# A nanobody on the strands of a cupin protein

The surface covered by this nanobody was made mostly of beta strands, with a little adjoining loop. It belonged to a putative cupin superfamily protein from an unclassified Variovorax, and it mixed small polar side chains with hydrophobic and acidic ones. Every structure and outcome here was computed, so the effects are plausible forecasts that no experiment has checked.

Target sequence: MTIQKFTQQSLQDFALTASAHNPSRGSQKFSMPEREPLEFGVWESDVGTFARATPKGELMFILSGAATFIETDGPTLSFGAGDLLVVPPNTQGTWVVSEKLRKVYVMA

Starting nanobody: QVQLVESGGGSVQPGESLRLSCQASGRNIRRYESAWYRQAPGKQRELVARIFNDGDTRYGDSAWGRFTISRDNTRNTVYLQMTSLNVEDTAVYYCNGVILDLSNGKIAGLYWGRGTQVTVSS

This is the structural model for those sequences.
Amino acid sequence: MTIQKFTQQSLQDFALTASAHNPSRGSQKFSMPEREPLEFGVWESDVGTFARATPKGELMFILSGAATFIETDGPTLSFGAGDLLVVPPNTQGTWVVSEKLRKVYVMA
Amino acid sequence: QVQLVESGGGSVQPGESLRLSCQASGRNIRRYESAWYRQAPGKQRELVARIFNDGDTRYGDSAWGRFTISRDNTRNTVYLQMTSLNVEDTAVYYCNGVILDLSNGKIAGLYWGRGTQVTVSS
């Protein structure tokens, strides 16, 4: 295993693989040598609204863009570039993306 | 039906100030998030300023230090105070916003205004 560096520019510039079910969203997943259940990568969404569930929880750092998360039977939280979010397991709700949003995420 | 209407645009000389307004209208609505964008001829639309529901803000590079976004919840109006204007600020300025439907507590949608012209020339 060697240290992998992703520059700020490369994170912003990665060509992402569009979702087959929703081509307005895309991702690039990265691997670690140990192949743990840990998943991390870069994800992007165009402006739009969609349901989101996070069974395992998620840590995400917003690189650019803006969105609002409306938690099912819970609070509403807006966030944008520079924010770090810690999303607990089993959080469910709706994303409203108000500006094309790109993030780095870790799920475990 | 929700409408966002911009006002306050016009022609000014370099160094002067303008305040833009964006009023939301509709029944049982609340503006949850707002932003100002601008587009000059031949350029891509760019973020000028954003204000979130909790009052947190973001500014585009061209606006930082010169422009201030603010919101008056009682008037359902968002403002862009522009100071130290220069010719590069000439553009159509657009308001957008995420609108909450108070009758069901859900996002009614993301709306755009039609824009207001700002012209800076000597």

Numbering ran sequentially along each chain, with no antibody scheme. In the binder's CDR1, Y32 lay against target T68 and T76, and E33 hydrogen-bonded to target S98. In CDR2, R50 and R58 formed salt bridges with target E99 and D83 respectively, while F52 covered target A66, S78 and F79. In CDR3, I107 met target I70 and V96, and L110 met target S98.

Each step applied swaps to the incumbent, the best design up to that point. Swapped residues always belong to the binder.

## 1. Positions 50, 58 and 107

If tested, R50->S + R58->P + I107->F should come out far behind the incumbent. Serine and proline could not replace the arginines' salt bridges to target E99 and D83, and phenylalanine added bulk near target I70 and V96. The variant could not be placed reliably, so its own contacts were unknown.

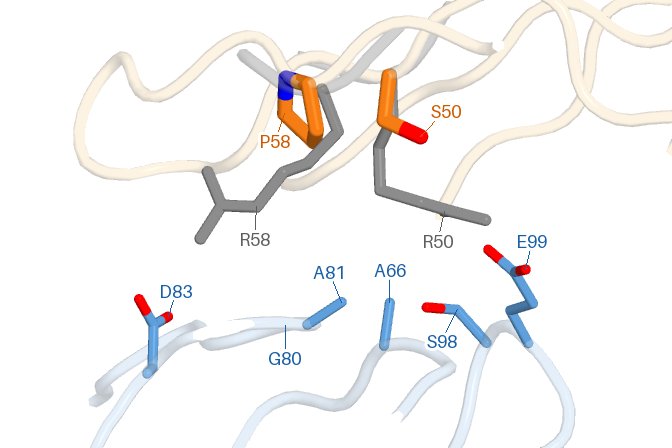
R58->P and R50->S laid onto the earlier pose near target A81, D83 and E99, with old side chains gray, new ones orange and target residues blue. The close-ups each come from a single predicted structure, whose polar contacts are dashed; the discussion ignores those that don't recur across predictions.

## 2. Positions 33 and 52

The affinity of E33->Y + F52->Y was estimated to be far below the incumbent's. No dependable pose emerged. One swap put a large ring where glutamate had bonded to target S98, and the other added a hydroxyl to the ring over target A66, S78 and F79. Either might have crowded the interface.

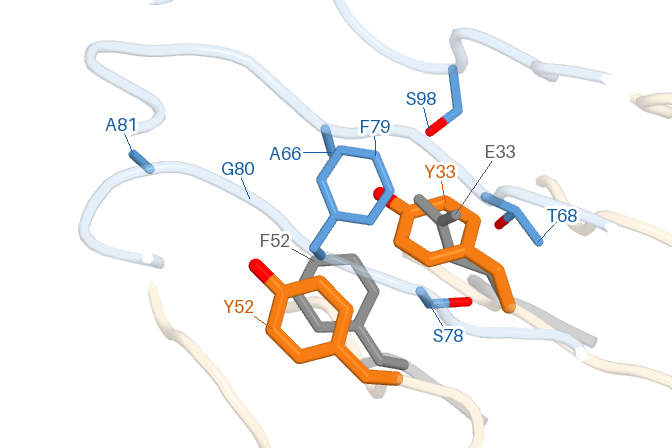
F52->Y and E33->Y near target A66, S78, F79 and S98.

## 3. Positions 50, 52 and 58

Introducing R50->V + F52->Y + R58->Q was predicted to lower binding sharply. Valine and glutamine left no charge to pair with target E99 and D83, a plausible cost. However, the ring between them also changed, and the binder's position was unresolved.

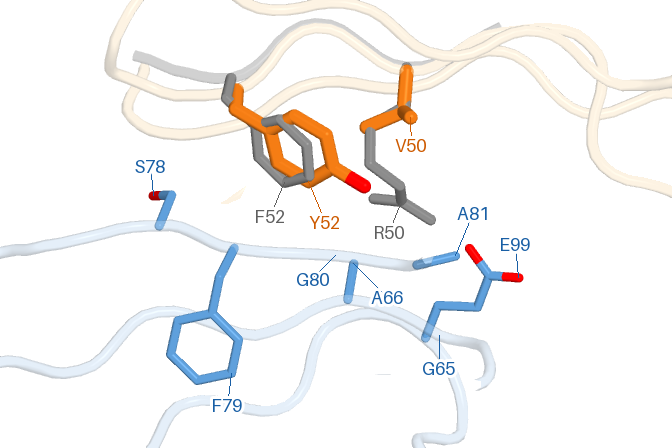
F52->Y and R50->V laid onto the earlier pose near target A66, F79 and E99.

## 4. Positions 33, 50 and 107

E33->N + R50->T + I107->N was worth a look because it greatly impaired predicted binding. Threonine lacked the charge and reach that arginine had offered target E99. The asparagines shortened the partner of target S98 and made the partner of target I70 and V96 polar. Without a trustworthy pose, these costs could not be separated.

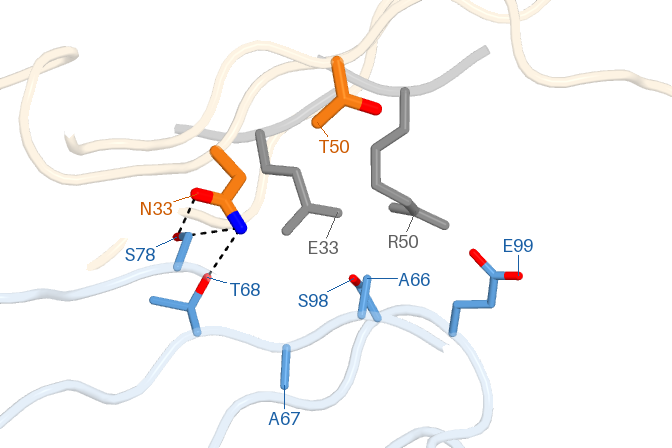
E33->N and R50->T near target A66, S98 and E99.

## 5. Positions 32, 50 and 58

The Y32->K + R50->N + R58->N variant was modelled as a much weaker binder than the incumbent, with no settled placement. It gave up the ring against target T68 and T76, along with both salt-bridging arginines. Every variant lacking R50 had fared badly, suggesting that target E99 favored a cation there, although R50 never changed alone.

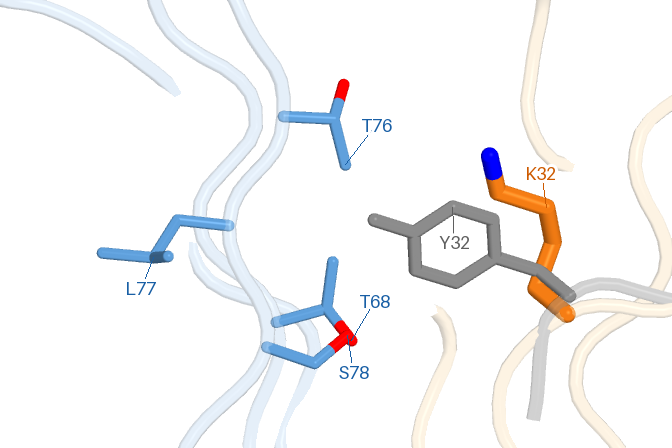
Y32->K laid onto the earlier pose near target T68, T76 and S78.

## 6. Positions 32 and 33

The computed outcome of Y32->E + E33->A was improved engagement of the target, and this variant became the incumbent. E32 still leaned on target T76 but lost tyrosine's backbone hydrogen bond and its contact with T68. A33 gave up the bond to target S98 and only grazed T68 and S78.

The gains appeared in CDR2. Binder N53 now bonded to the backbone of target T76 and rested on L77, while binder F52 traded target A66 for G80. Smaller CDR1 side chains may have let CDR2 settle against the strand, but neither swap could be credited individually.

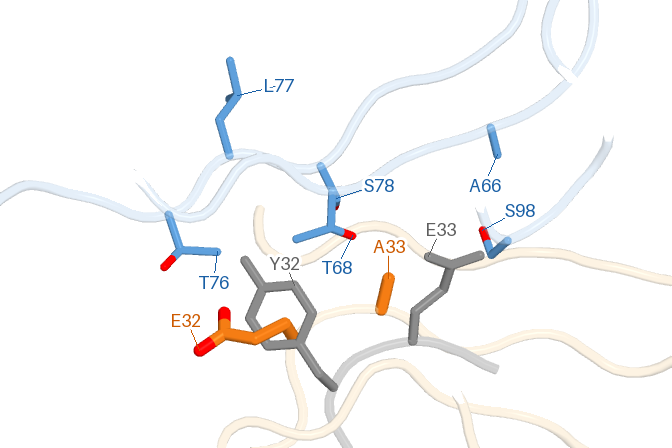
Y32->E and E33->A near target T68, T76, S78 and S98.

## 7. Positions 100 and 107

If tested, L100->I + I107->Q should come out about level with the incumbent, which was retained. In CDR3, isoleucine preserved leucine's hydrophobic contact with target I70. Position 107 no longer had a steady partner in the incumbent, and glutamine found none, which probably explained the tolerance.

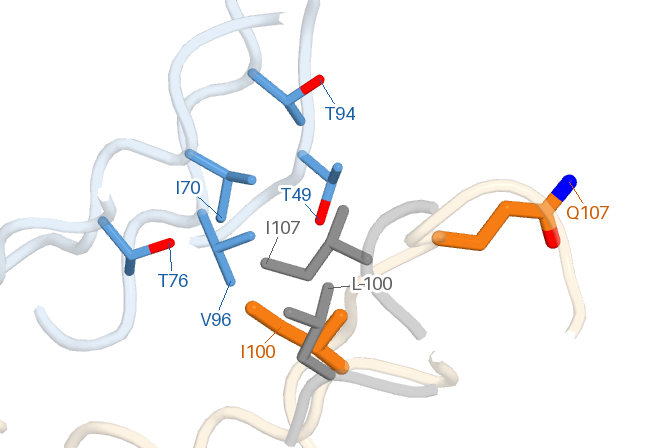
L100->I and I107->Q near target I70, T94 and V96.

## 8. Positions 52, 96 and 107

The affinity of F52->L + N96->T + I107->V was estimated to be far lower than the incumbent's, and the pose was uncertain. Binder N96, in CDR3, had only brushed target S98, and I107 had no lasting contact. Losing the flat ring over target S78, F79 and G80 was the obvious suspect, though N96 might have supported the loop's shape.

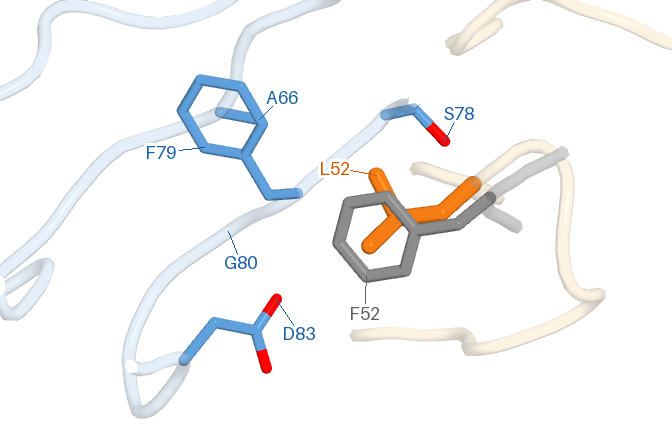
F52->L near target S78, F79 and G80.

## 9. Positions 31, 106 and 107

Introducing R31->L + K106->R + I107->Q was predicted to raise binding, and all these swaps passed into the new incumbent. Positions 31, in CDR1, and 107 had no steady contact before or after. K106 had none either, but R106 reached from CDR3 to the backbone of target E71 and G74. Binder E32 and N53 also gained hydrogen bonds to target T76.

Arginine's broad guanidinium group suits neighboring backbone carbonyls, making it the likeliest contributor, though it was not isolated.

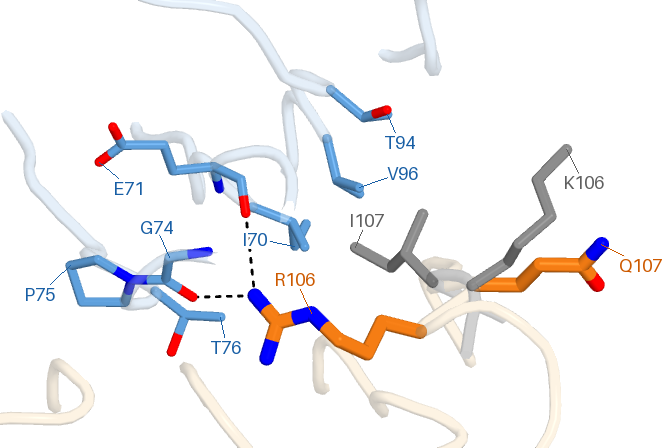
K106->R and I107->Q near target I70, E71 and G74.

## 10. Positions 52, 53 and 58

F52->L + N53->S + R58->L was worth examining because it weakened modelled binding. L52 held target S78 and F79 but lost G80. S53 still bonded to target S78 but let go of T76 and L77. L58 merely skimmed target A81, without arginine's backbone bond there or its salt bridge to D83. New bonds from binder R30 to target T76 and binder R50 to the target G65 backbone apparently did not compensate.

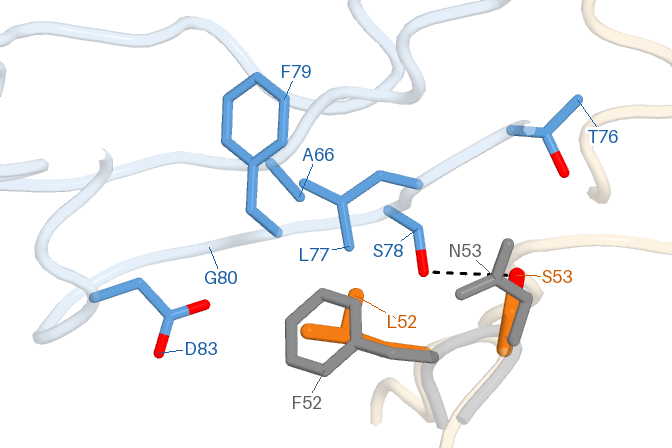
F52->L and N53->S near target T76, L77, S78, F79 and G80.

## 11. Positions 32, 33 and 100

The E32->H + A33->H + L100->D variant was predicted to bind far more weakly than the incumbent. H32 touched target T76 without hydrogen-bonding, H33 pressed against target S78, and D100 lost target I70, whose hydrocarbon side chain is a poor match for a carboxylate. Binder N53 also lost a bond to target T76, and binder R106 released target E71 and G74, so the disruption spread beyond the swaps.

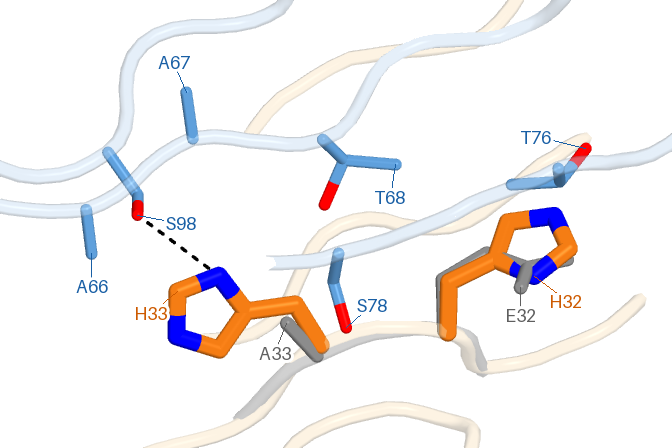
A33->H and E32->H near target T68, T76 and S78.

## 12. Positions 33 and 53

The computed outcome of A33->K + N53->G was a loss of engagement. K33 gained contact with target S78, a hydrogen bond to S98 and a salt bridge with E99. Glycine, however, kept only its backbone bond to target S78. Binder Y37, in the framework, lost its bond to target E99, and binder R50 left target A66. The new salt bridge seemingly could not repay these losses.

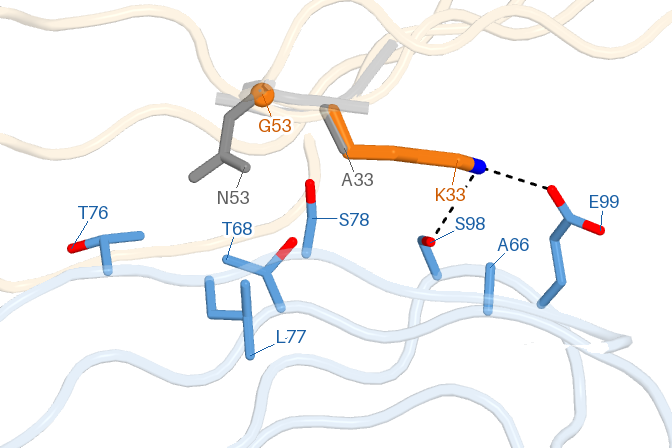
N53->G and A33->K near target T76, S78, S98 and E99.

## 13. Positions 33, 53 and 106

If tested, A33->G + N53->I + R106->Y should come out behind the incumbent. G33 lost alanine's light contacts. I53 covered target T76, L77 and S78, but its side chain could not hydrogen-bond. Y106 only grazed target I70, abandoning the backbone of E71 and G74. Binder E32 and Y37 also lost their bonds to target T76 and E99. Hydrophobic contact appeared a poor substitute for this polar network.

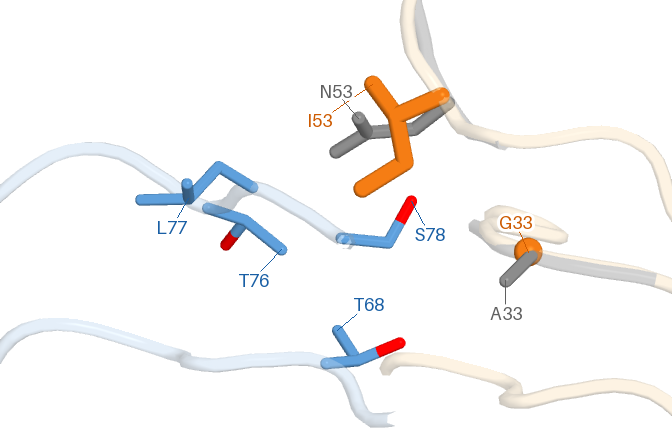
N53->I and A33->G near target T68, T76, L77 and S78.

## 14. Positions 53, 58 and 108

The affinity of N53->L + R58->A + A108->W was estimated to be far below the incumbent's. The binder shifted, and neither L53 nor A58 kept a steady contact. In CDR3, W108 added target T94 to alanine's contact with I70, but binder L100 lost I70. The large ring may have displaced the binder, or the loss of CDR2 anchors may have let it slide.

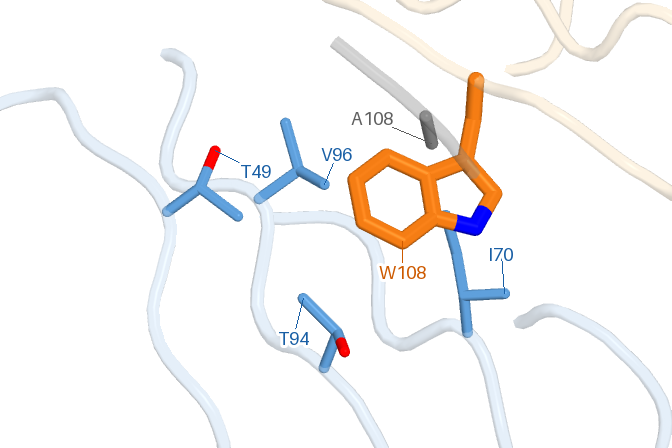
A108->W near target T49, I70, T94 and V96.

## 15. Positions 28, 32 and 33

Introducing N28->D + E32->F + A33->D was expected to lower binding greatly, and no reliable complex was obtained. Binder N28, in CDR1, had no steady partner. Phenylalanine could not reproduce glutamate's bond to target T76, and aspartate may have brought an unwelcome charge close to target T68 and S78.

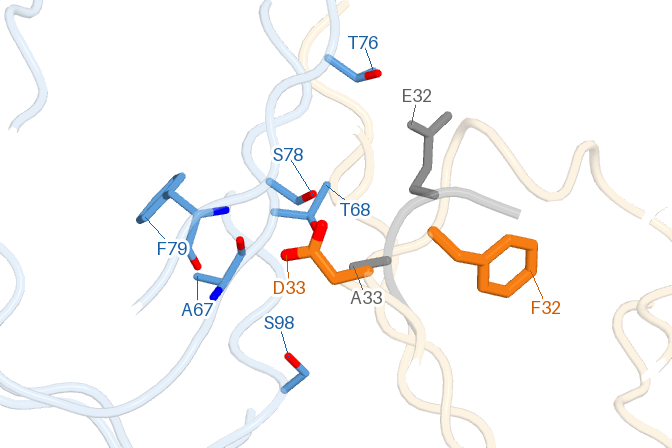
E32->F and A33->D laid onto the earlier pose near target T68, T76 and S78.

## 16. Positions 29, 57 and 107

I29->V + T57->P + Q107->K was worth a look because it left predicted binding about the same. These positions, in CDR1, CDR2 and CDR3 respectively, had no persistent target contact before or after, which likely explained why even proline was tolerated. The incumbent stayed.

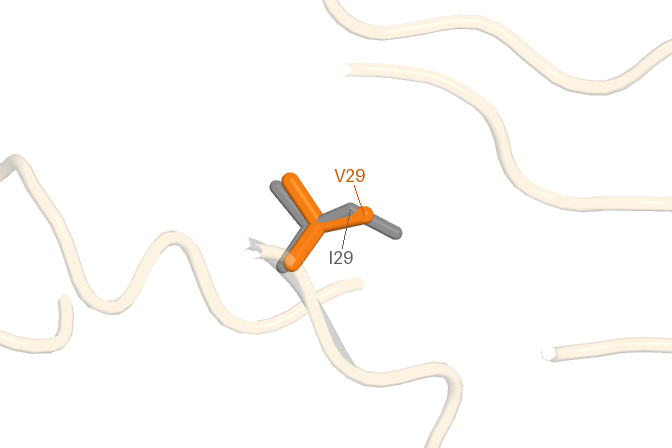
I29->V, with no target residue close enough to be drawn.

## 17. Positions 52, 106 and 110

The F52->Y + R106->K + L110->W variant was modelled as a far weaker binder than the incumbent, with no credible pose. Lysine reversed the swap that had reached target E71 and G74, and tryptophan added bulk at target S98. Every variant with Y52 had fared this badly, hinting at little room for a hydroxyl near target F79 and G80, although other swaps always accompanied it.

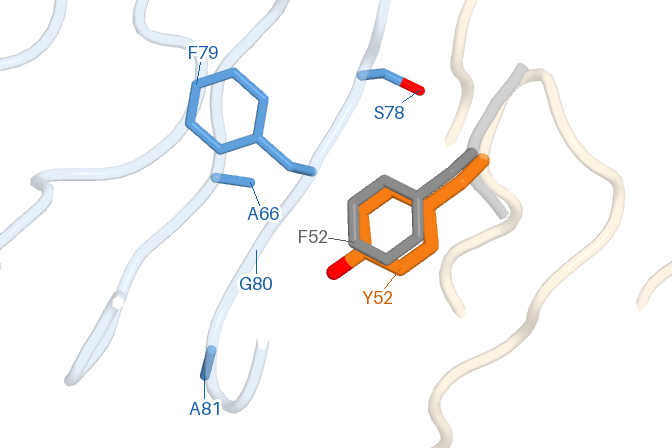
F52->Y near target A66, S78, F79 and G80.

## What this target wants from a binder

The best design came from step 9 and was predicted to bind far better than the start, with a confidently modelled interface. It carried R31->L + Y32->E + E33->A + K106->R + I107->Q.

Final nanobody: QVQLVESGGGSVQPGESLRLSCQASGRNIRLEASAWYRQAPGKQRELVARIFNDGDTRYGDSAWGRFTISRDNTRNTVYLQMTSLNVEDTAVYYCNGVILDLSNGRQAGLYWGRGTQVTVSS

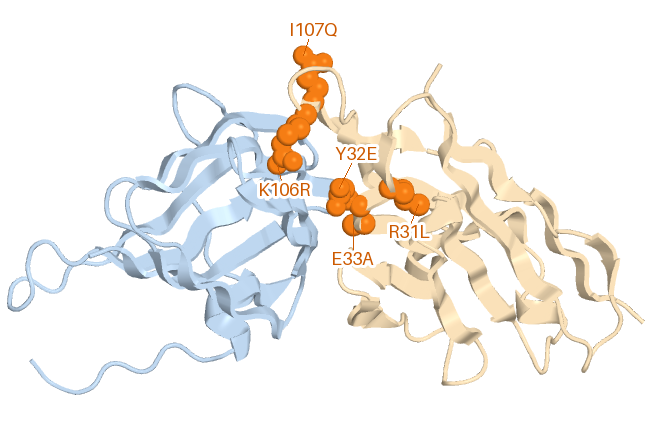
The whole final complex, with the target pale blue, the binder pale orange and side chains that differ from the start as orange spheres.

The predictions favored a CDR2 that matched the target's strands closely: arginines at 50 and 58 for target E99 and D83, phenylalanine at 52 over target S78 to G80, and asparagine at 53 to hydrogen-bond with target T76 and S78. In CDR1, they favored glutamate at 32 for target T76, together with a small alanine at 33.

In CDR3, they favored arginine at 106 for the backbone of target E71 and G74, and modest hydrophobic side chains at 100 and 108 against target I70. Binder Y37 on target E99, binder V98 on target T68 and V96, and binder L110 on target S98 completed the interface. Positions 29, 57 and 107 tolerated change.

The predictions argued against removing the CDR2 arginines, replacing F52 or N53, putting an acid at 100, or adding bulk at 33, 108 or 110. Because swaps always came in groups, these preferences remain inferences about individual positions.